# Refining a minibinder against the TIR-like domain of ThsB

The starting design is a 72-residue minibinder that lays a sheet of strands against its target, a Thoeris ThsB TIR-like domain-containing protein from Bacteroidota.

Target sequence: MPRYSFFSFSYEDVKNFRVNVVRNSWLHHNDDQTFYDASIWEDERTNSPAKLKRLIEYGLQGTSVTAVLIGADTAHRRWVKYEIIKSFEQGKGILGVHINRIRDKNRCIAVKGLNPLDRLAFEISNDGRKINFYELIKGEWYVYGDLPEINNKKSNTLYFESGWFSNDFGKFYRFSEYFESYCWTNDDGYKNYCLWVEEAAEQAGR

Starting binder: MAKLSFEVRDKNGKFLYDVVLEYPKSKVEKGKVLVLKKDGIEYYLHFYPGILIVEFIDRNGEANLYEFEIEE

Co-folded model of the target and the binder:
């Protein structure tokens, strides 16, 4: 059984064909006409934040890994950030995949976009009971408003065990300090993506 | 089999072509995307409680997103 991943991305990268290269690579390797991916609501429809969060939760069901497909504007997308943070709370593996070097519909590569994993962070409380989330906006860190705090528990992607890891309490970490990112083109994503997914799952205890 | 019919229109509302998609109900799973290929176009069907979103690149190379009500 293949390990399904949830593809998180900006709808702009659907419009430029890059997301479909990754989707089709997955379908080719797994002899399956199905996959899980991001809510496509962000660019087309305005819905209440509560409704969008519920739809994202449904889109996340059935997977143990979230792969963020990183194009030019991905790091700025509110719901990509929510998908990453919610994946952490749900104990999923997390990885980034830069897709800018996949040629678009005009056969062009793009400049490398900001990595959302560099722009999201967590901090373990001093008593080790909570994990607080932050986002980087215009050079400053702010409390992540859409899910500012969760319990530090084994069901999270990372668990900071008391005693053995007390040195991590009170410390601030960017997501990119723990979660790997790759370039689809330079790191041969066509061949290696499924391995990256398994490594991310192993990190999360899956 | 479930059947879905709709008209594809450009950004100005001009009719382009009709689409009829059929999919096995056994492949419907909330939160999962089903891919159907018809007439050279890949249609991505996103199933949610009460909502089906069909996304695809049309014959003019433009991204489309159509929403349909379905049983929860």
């Amino acid at each position: 059984m293949p390990r399904y991943s949830f593809f998180s991305f900006s709808y702009e990268d659907v419009k430029n064909f890059r997301v479909n290269v990754v989707r089709n690579s997955w379908l080719h390797h797994n002899d399956d006409q199905t996959f899980y991916d991001a809510s496509i609501w962000e660019d087309e429809r305005t819905n209440s934040p509560a409704k969008l969060k519920r739809l994202i939760e449904y889109g996340l069901q059935g997977t143990s890994v979230t792969a963020v497909l990183i194009g030019a504007d991905t790091a700025h997308r509110r719901w990509v950030k929510y998908e990453i943070i919610k994946s952490f709370e749900q104990g999923k593996g997390i990885l980034g995949v830069h897709i800018n070097r996949i040629r678009d519909k005009n056969r062009c590569i793009a400049v490398k976009g900001l990595n959302p994993l560099d722009r999201l962070a967590f901090e373990i409380s001093n008593d080790g009971r909570k994990i607080n989330f932050y986002e980087l906006i215009k050079g400053e860190w702010y409390v992540y408003g859409d899910l500012p705090e969760i319990n530090n528990k084994k069901s999270n992607t990372l668990y900071f065990e008391s005693g053995w890891f007390s040195n991590d309490f009170g410390k601030f970490y960017r997501f990119s300090e723990y979660f790997e990112s790759y370039c689809w083109t330079n790191d041969d994503g066509y061949k290696n993506y499924c391995l990256w997914v398994e490594e991310a799952a192993e990190q999360a205890g899956r | 089999m479930a059947k879905l019919s709709f008209e594809v229109r450009d950004k100005n509302g001009k009719f382009l072509y009709d689409v009829v998609l059929e999919y096995p109900k056994s492949k419907v799973e909330k939160g999962k995307v089903l891919v159907l290929k018809k007439d050279g176009i890949e249609y991505y069907l996103h199933f949610y409680p009460g909502i089906l979103i069909v996304e695809f690149i049309d014959r003019n190379g433009e991204a489309n997103l159509y929403e349909f009500e379905i049983e929860e």

Binder Val33 and Val35 pair backbone to backbone with target Phe35 and Gln33, while neighbouring strands cover target Arg23, Ile40 and Trp41. All structures and binding effects here come from computation, not from experiment.

Each step mutates the template, the best design so far. Residues belong to the binder unless marked as the target's.

## Tyr44 to Gln, Tyr48 to Ser, Glu55 to Phe

Problem: Tyr44 lies against target Asn20, Arg23 and Phe35, Tyr48 against target Trp41 and Leu55, and Glu55 forms a salt bridge with target Arg23. What follows from replacing all three?

Solution: The modelled interface deteriorates sharply, leaving no reliable pose. Losing two rings and a charge pair probably costs too much, though their shares are unknown.

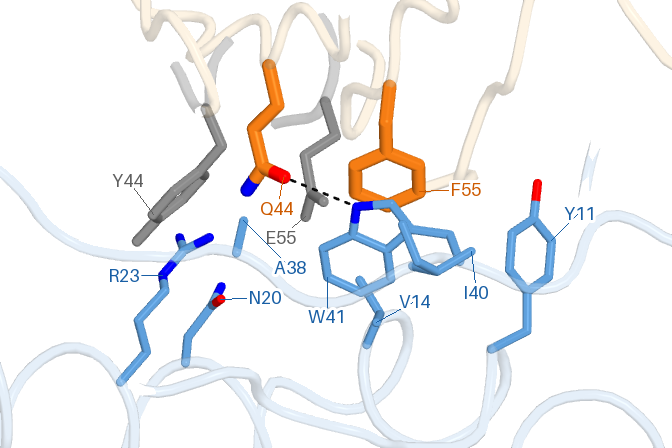
Tyr44 to Gln and Glu55 to Phe, old side chains gray and new orange, with target Asn20, Arg23 and Ile40 in blue. The close-ups each come from a single predicted structure, whose polar contacts are dashed; the text follows the consensus of the predictions, so the two can differ.

## Leu65 to Lys

Problem: Leu65 touches target Tyr11 and Ile40. How does lysine compare?

Solution: Predicted binding is improved, and Lys65 enters the template. It still touches target Tyr11, hydrogen-bonds to the backbone of target Ile40 and pairs with target Glu44. Its long stem likely preserves packing while its charged tip reaches polar partners.

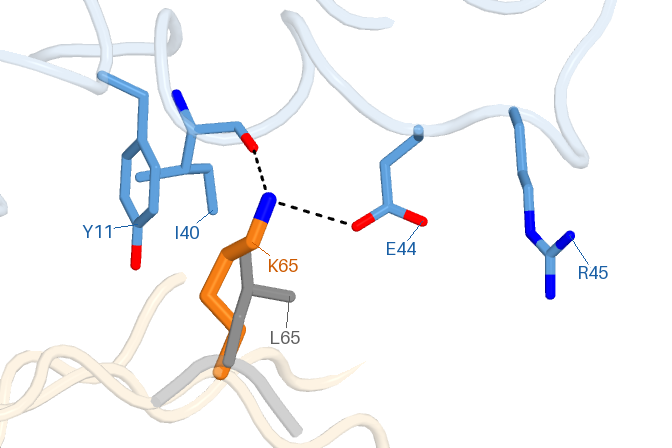
Leu65 to Lys, with target Tyr11, Ile40 and Glu44.

## Lys30 to Arg, Val33 to Ala, Gly61 to Asn

Problem: Lys30 contacts target Tyr58 and Gln61, Val33 rests on target Phe35, and Gly61 grazes target Phe17 and Lys105. What do these mutations do together?

Solution: The variant is inferior by the score. Asn61 engages its neighbours more closely and Ala33 keeps the strand pairing, but Arg30 only brushes target Tyr36 and Tyr58. Looser packing there may outweigh the gains.

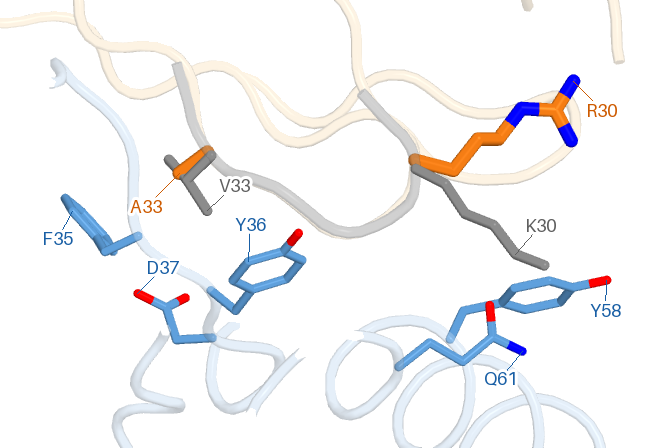
Val33 to Ala and Lys30 to Arg, with target Phe35, Tyr36 and Tyr58.

## Tyr44 to His

Problem: Tyr44 sits among target Asn20, Arg23 and Phe35. What happens with a smaller ring?

Solution: Predicted binding is greatly reduced, and no dependable pose emerges. Histidine, shorter and more polar, probably cannot cover this patch as tyrosine does.

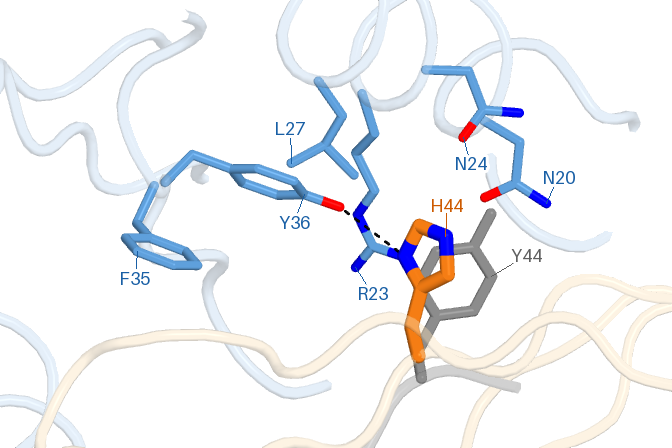
Tyr44 to His, with target Asn20, Arg23 and Phe35.

## Glu67 to Ile

Problem: Glu67 has no lasting contact with the target. Does a hydrophobic replacement matter?

Solution: The modelled interface deteriorates. Ile67 finds no steady partner either, and scattered contact changes elsewhere do not explain the result.

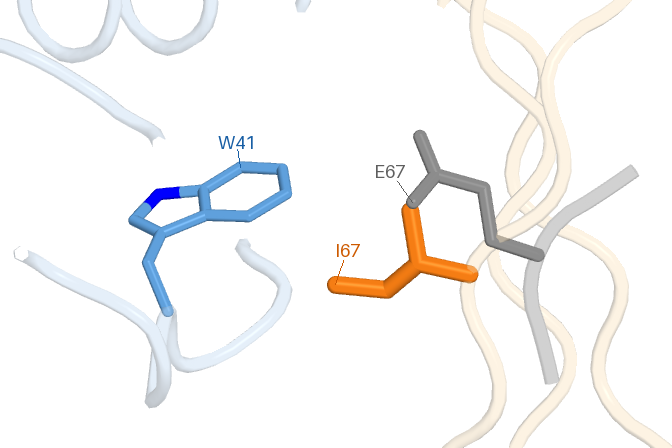
Glu67 to Ile, with target Trp41.

## His46 to Phe

Problem: His46 leans on target Ile40. How does a larger, nonpolar ring fare?

Solution: Predicted binding is reduced. Phe46 meets target Tyr36 and Ala38 instead, the binder shifts, and Val33 loses its backbone bond to target Phe35. The ring seems to pull the strand pairing out of place.

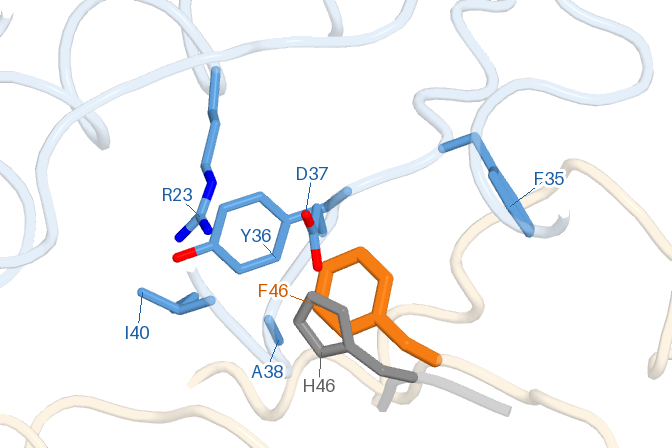
His46 to Phe, with target Tyr36, Ala38 and Ile40.

## Phe47 to Leu, Ile53 to Gln, Ala63 to Ser

Problem: Phe47 skims target Tyr58, Ile53 touches target Ile40 and Trp41, and Ala63 meets target Tyr11 and Lys15. What comes of changing them together?

Solution: The variant is far inferior by the score and cannot be placed with confidence. Reduced hydrophobic packing may be responsible, but no single mutation can be blamed.

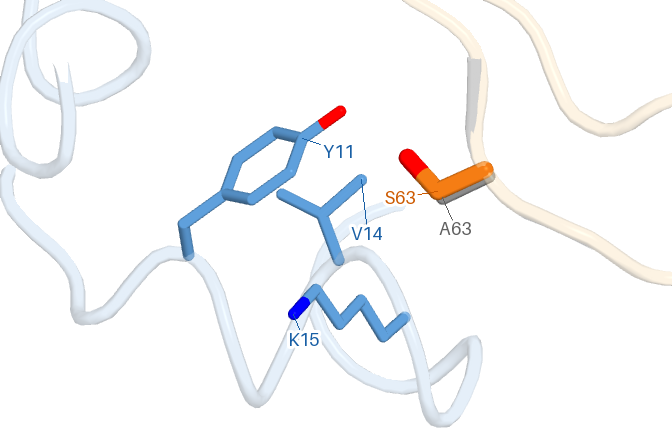
Ala63 to Ser, overlaid on the template's pose, with target Tyr11, Val14 and Lys15.

## Lys30 to Tyr

Problem: Lys30 lies along target Tyr58 and hydrogen-bonds to target Gln61. What does an aromatic ring do in this loop?

Solution: The modelled interface improves, and Tyr30 joins the template. It keeps the contact with target Tyr58 but not the hydrogen bond, while Glu29 regains a bond to target Tyr36. A ring probably packs better against the target's tyrosine than a flexible chain does.

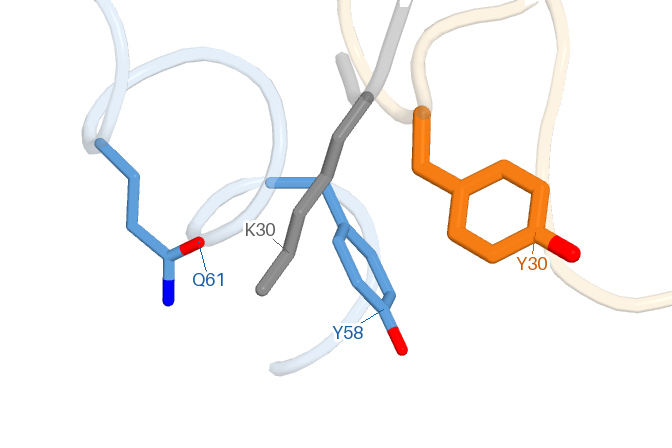
Lys30 to Tyr, with target Tyr58 and Gln61.

## Tyr30 to Val, Glu42 to Tyr, Glu62 to Asn

Problem: Tyr30 rests on target Tyr58, Glu42 hydrogen-bonds to target Asn24, and Glu62 just reaches target Lys105. How does this combination compare?

Solution: Predicted binding is reduced. Val30 still touches target Tyr58 and Tyr42 lies against target Asn24 and Leu27, but Glu29 and Tyr48 lose hydrogen bonds. Removing the ring at position 30 is a plausible contributor.

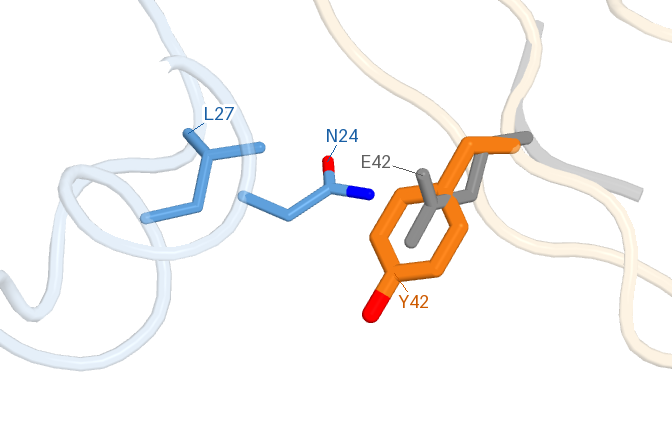
Glu42 to Tyr, with target Asn24 and Leu27.

## Pro49 to Ser, Ile53 to Leu, Lys65 to Gln

Problem: Pro49 touches target Tyr58, Ile53 covers target Ile40 and Trp41, and Lys65 engages target Tyr11 and the backbone of target Ile40. What is the joint effect?

Solution: The modelled interface deteriorates severely, with no trustworthy pose. The loss of proline's rigidity, isoleucine's shape or lysine's charge could each contribute.

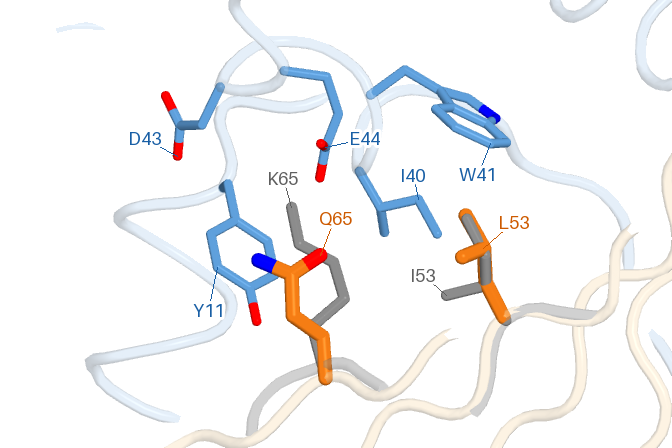
Lys65 to Gln and Ile53 to Leu, overlaid on the template's pose, with target Tyr11, Ile40 and Trp41.

## Gly61 to Glu

Problem: Gly61 makes only glancing contact with target Phe17 and Lys105. What does adding a side chain change?

Solution: Predicted binding is essentially unchanged, so Gly61 stays. Glu61 rests on target Phe17, and a backbone hydrogen bond links it to target Lys105, but these contacts apparently bring little net benefit.

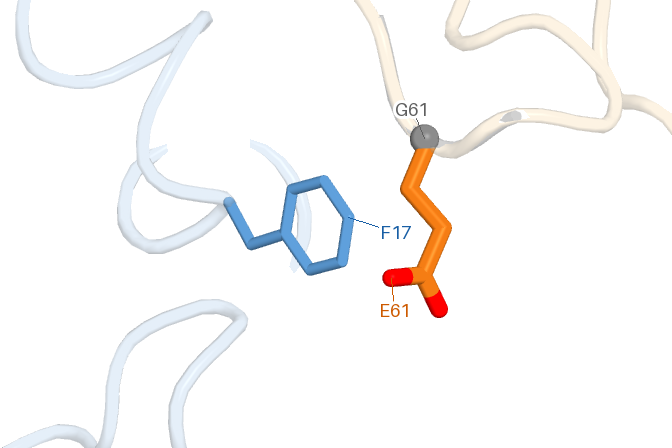
Gly61 to Glu, with target Phe17.

## Glu42 to Tyr, Glu55 to Asp, Lys65 to Arg

Problem: Glu42 bonds to target Asn24, Glu55 to target Arg23, and Lys65 to the backbone of target Ile40. Where do a new ring and two charge-preserving swaps lead?

Solution: The variant is about level by the score, and the template stands. Asp55 keeps the salt bridge and Arg65 the backbone bond, while Tyr42 hardly reaches target Asn24. Retaining both charges likely preserves what matters.

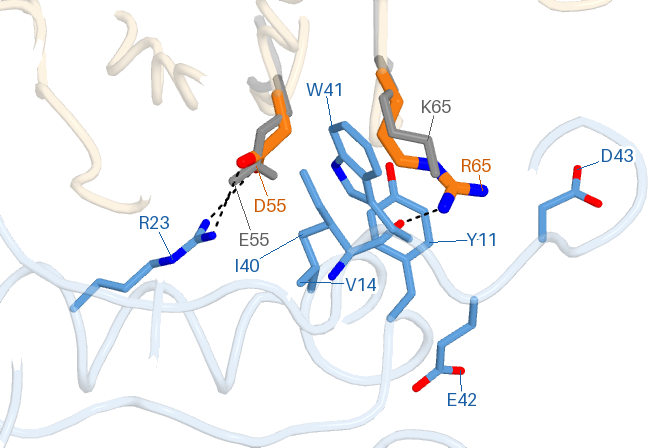
Lys65 to Arg and Glu55 to Asp, with target Tyr11, Arg23 and Ile40.

## Glu29 to Asn, Tyr30 to Lys, Lys65 to Leu

Problem: Glu29 bonds to target Tyr36, Tyr30 meets target Tyr58, and Lys65 contacts target Tyr11 and Ile40. How does Asn29 fare alongside two starting residues?

Solution: Predicted binding is greatly reduced. Asn29 makes a backbone hydrogen bond with target Tyr58, which Lys30 scarcely touches. Leu65 packs without lysine's hydrogen bond, and Val35 loses its strand pairing. Undoing two earlier gains probably explains much of the drop.

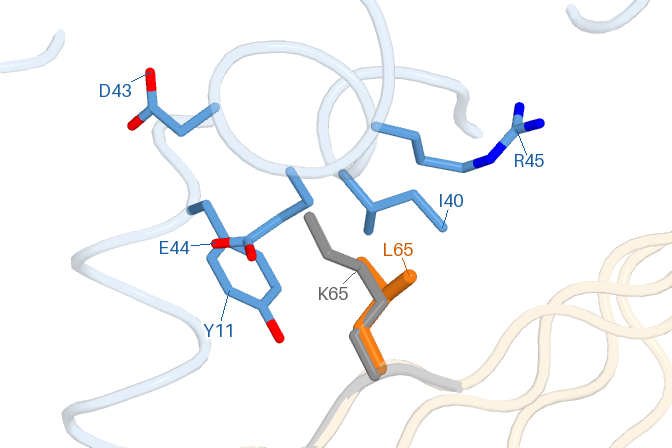
Lys65 to Leu, with target Tyr11, Ile40 and Glu44.

## Lys65 to Ser

Problem: Lys65 runs past target Tyr11 to the backbone of target Ile40. What does a short polar side chain do here?

Solution: It is far inferior by the score, and the pose becomes uncertain. Serine can form hydrogen bonds, but presumably lacks the reach and charge this site favors.

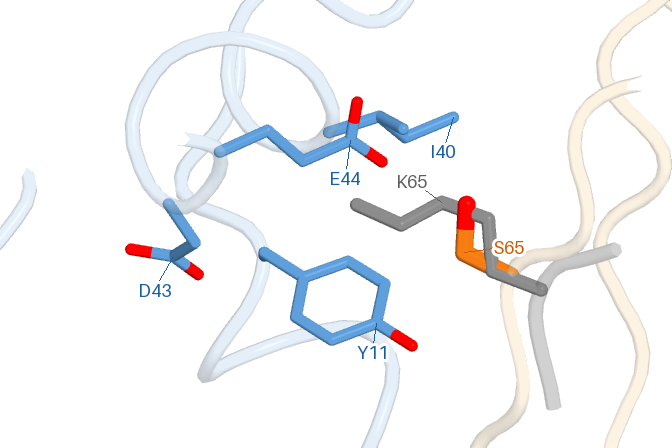
Lys65 to Ser, with target Tyr11, Ile40 and Glu44.

## Glu42 to Gln, Ile53 to Gln, Glu55 to Asp

Problem: Glu42 bonds to target Asn24, Ile53 touches target Ile40 and Trp41, and Glu55 pairs with target Arg23. What do two amides and a shorter acid bring?

Solution: The variant is superior by the score, and all three mutations enter the template. Gln42 and Asp55 keep the polar links, and Gln53 lies against target Trp41. That tryptophan loses Tyr48 but gains Lys65 and Glu67, and Glu67 forms a salt bridge with target Lys51. This rearrangement may underlie the gain.

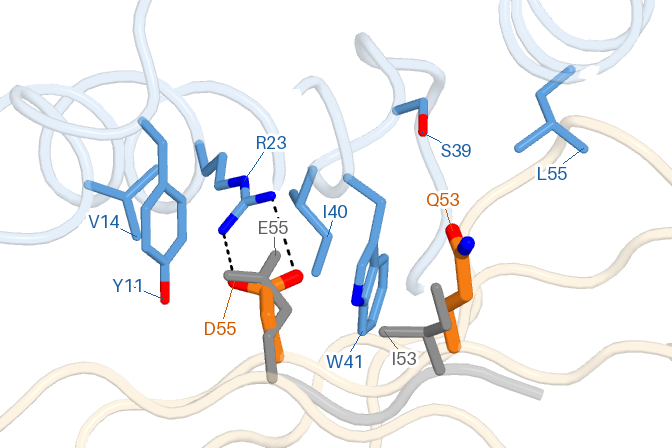
Glu55 to Asp and Ile53 to Gln, with target Arg23, Ile40 and Trp41.

## Tyr48 to Glu

Problem: Tyr48 covers target Leu55 and Tyr58, on a helix that also carries positive charges. How does an acid compare?

Solution: The modelled interface deteriorates sharply, even though Glu48 forms salt bridges with target Lys51 and Arg54 and touches target Trp41 and Leu55. Those charge pairs probably cannot repay the loss of aromatic packing.

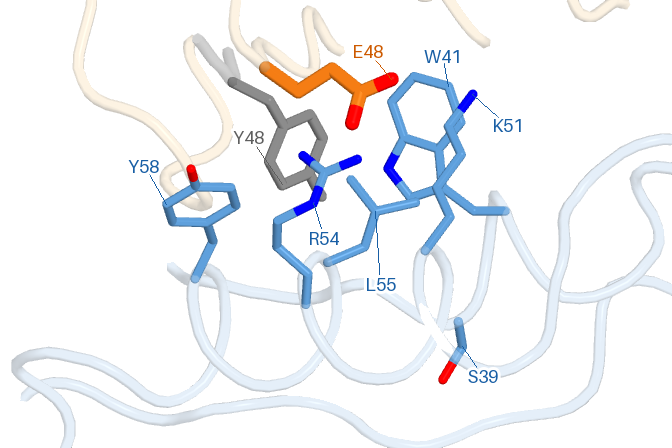
Tyr48 to Glu, with target Lys51, Arg54, Leu55 and Tyr58.

## Asp55 to Glu

Problem: Asp55 pairs with target Arg23 and touches target Ile40. Does the acid's length matter?

Solution: Predicted binding is about unchanged, and Asp55 stays. Glu55 makes the same contacts, which suggests that the earlier triple mutation owes its gain more to Gln42, Gln53 or both.

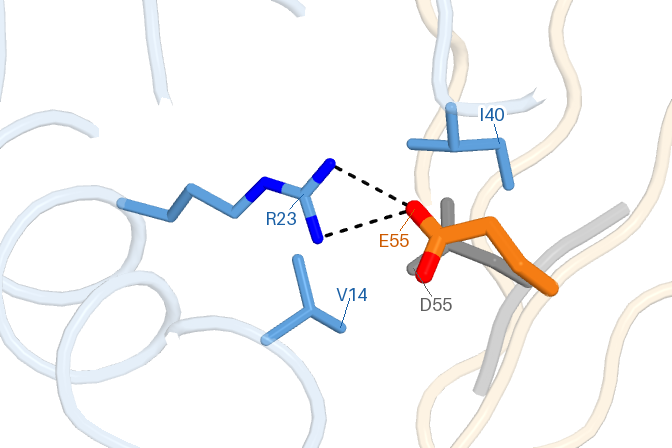
Asp55 to Glu, with target Val14, Arg23 and Ile40.

## What the target asks of a binder

The best design carries Lys30 to Tyr, Glu42 to Gln, Ile53 to Gln, Glu55 to Asp and Leu65 to Lys. It is far superior to the start by the score, with a confidently predicted interface.

Final binder: MAKLSFEVRDKNGKFLYDVVLEYPKSKVEYGKVLVLKKDGIQYYLHFYPGILQVDFIDRNGEANKYEFEIEE

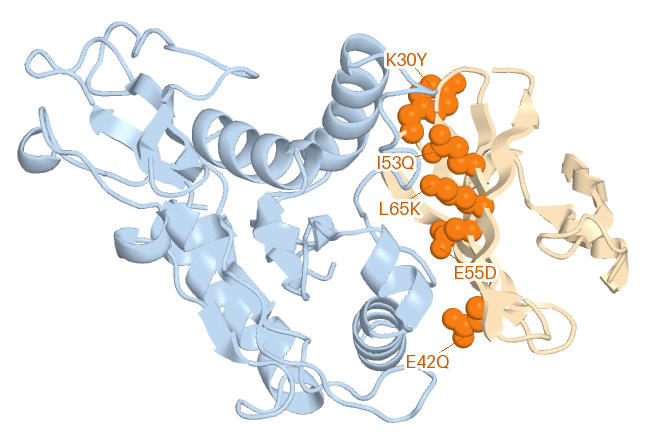
The final complex, with the target pale blue, the binder pale orange and side chains that differ from the start as orange spheres.

The predictions favor a binder that pairs Val33 and Val35 with the target's backbone and surrounds that seam with aromatic rings: Tyr44 against target Arg23 and Phe35, Tyr48 against target Leu55 and Tyr58, and Tyr30 against target Tyr58. They also favor a long, positive side chain at position 65 that reaches the backbone of target Ile40. Either acid serves at position 55, opposite target Arg23, and glutamines at 42 and 53 do well together.

They disfavor histidine at 44, an acid at 48, serine at 65, phenylalanine in place of His46 and isoleucine in place of Glu67. Extra contacts alone, even salt bridges, do not guarantee better predicted binding.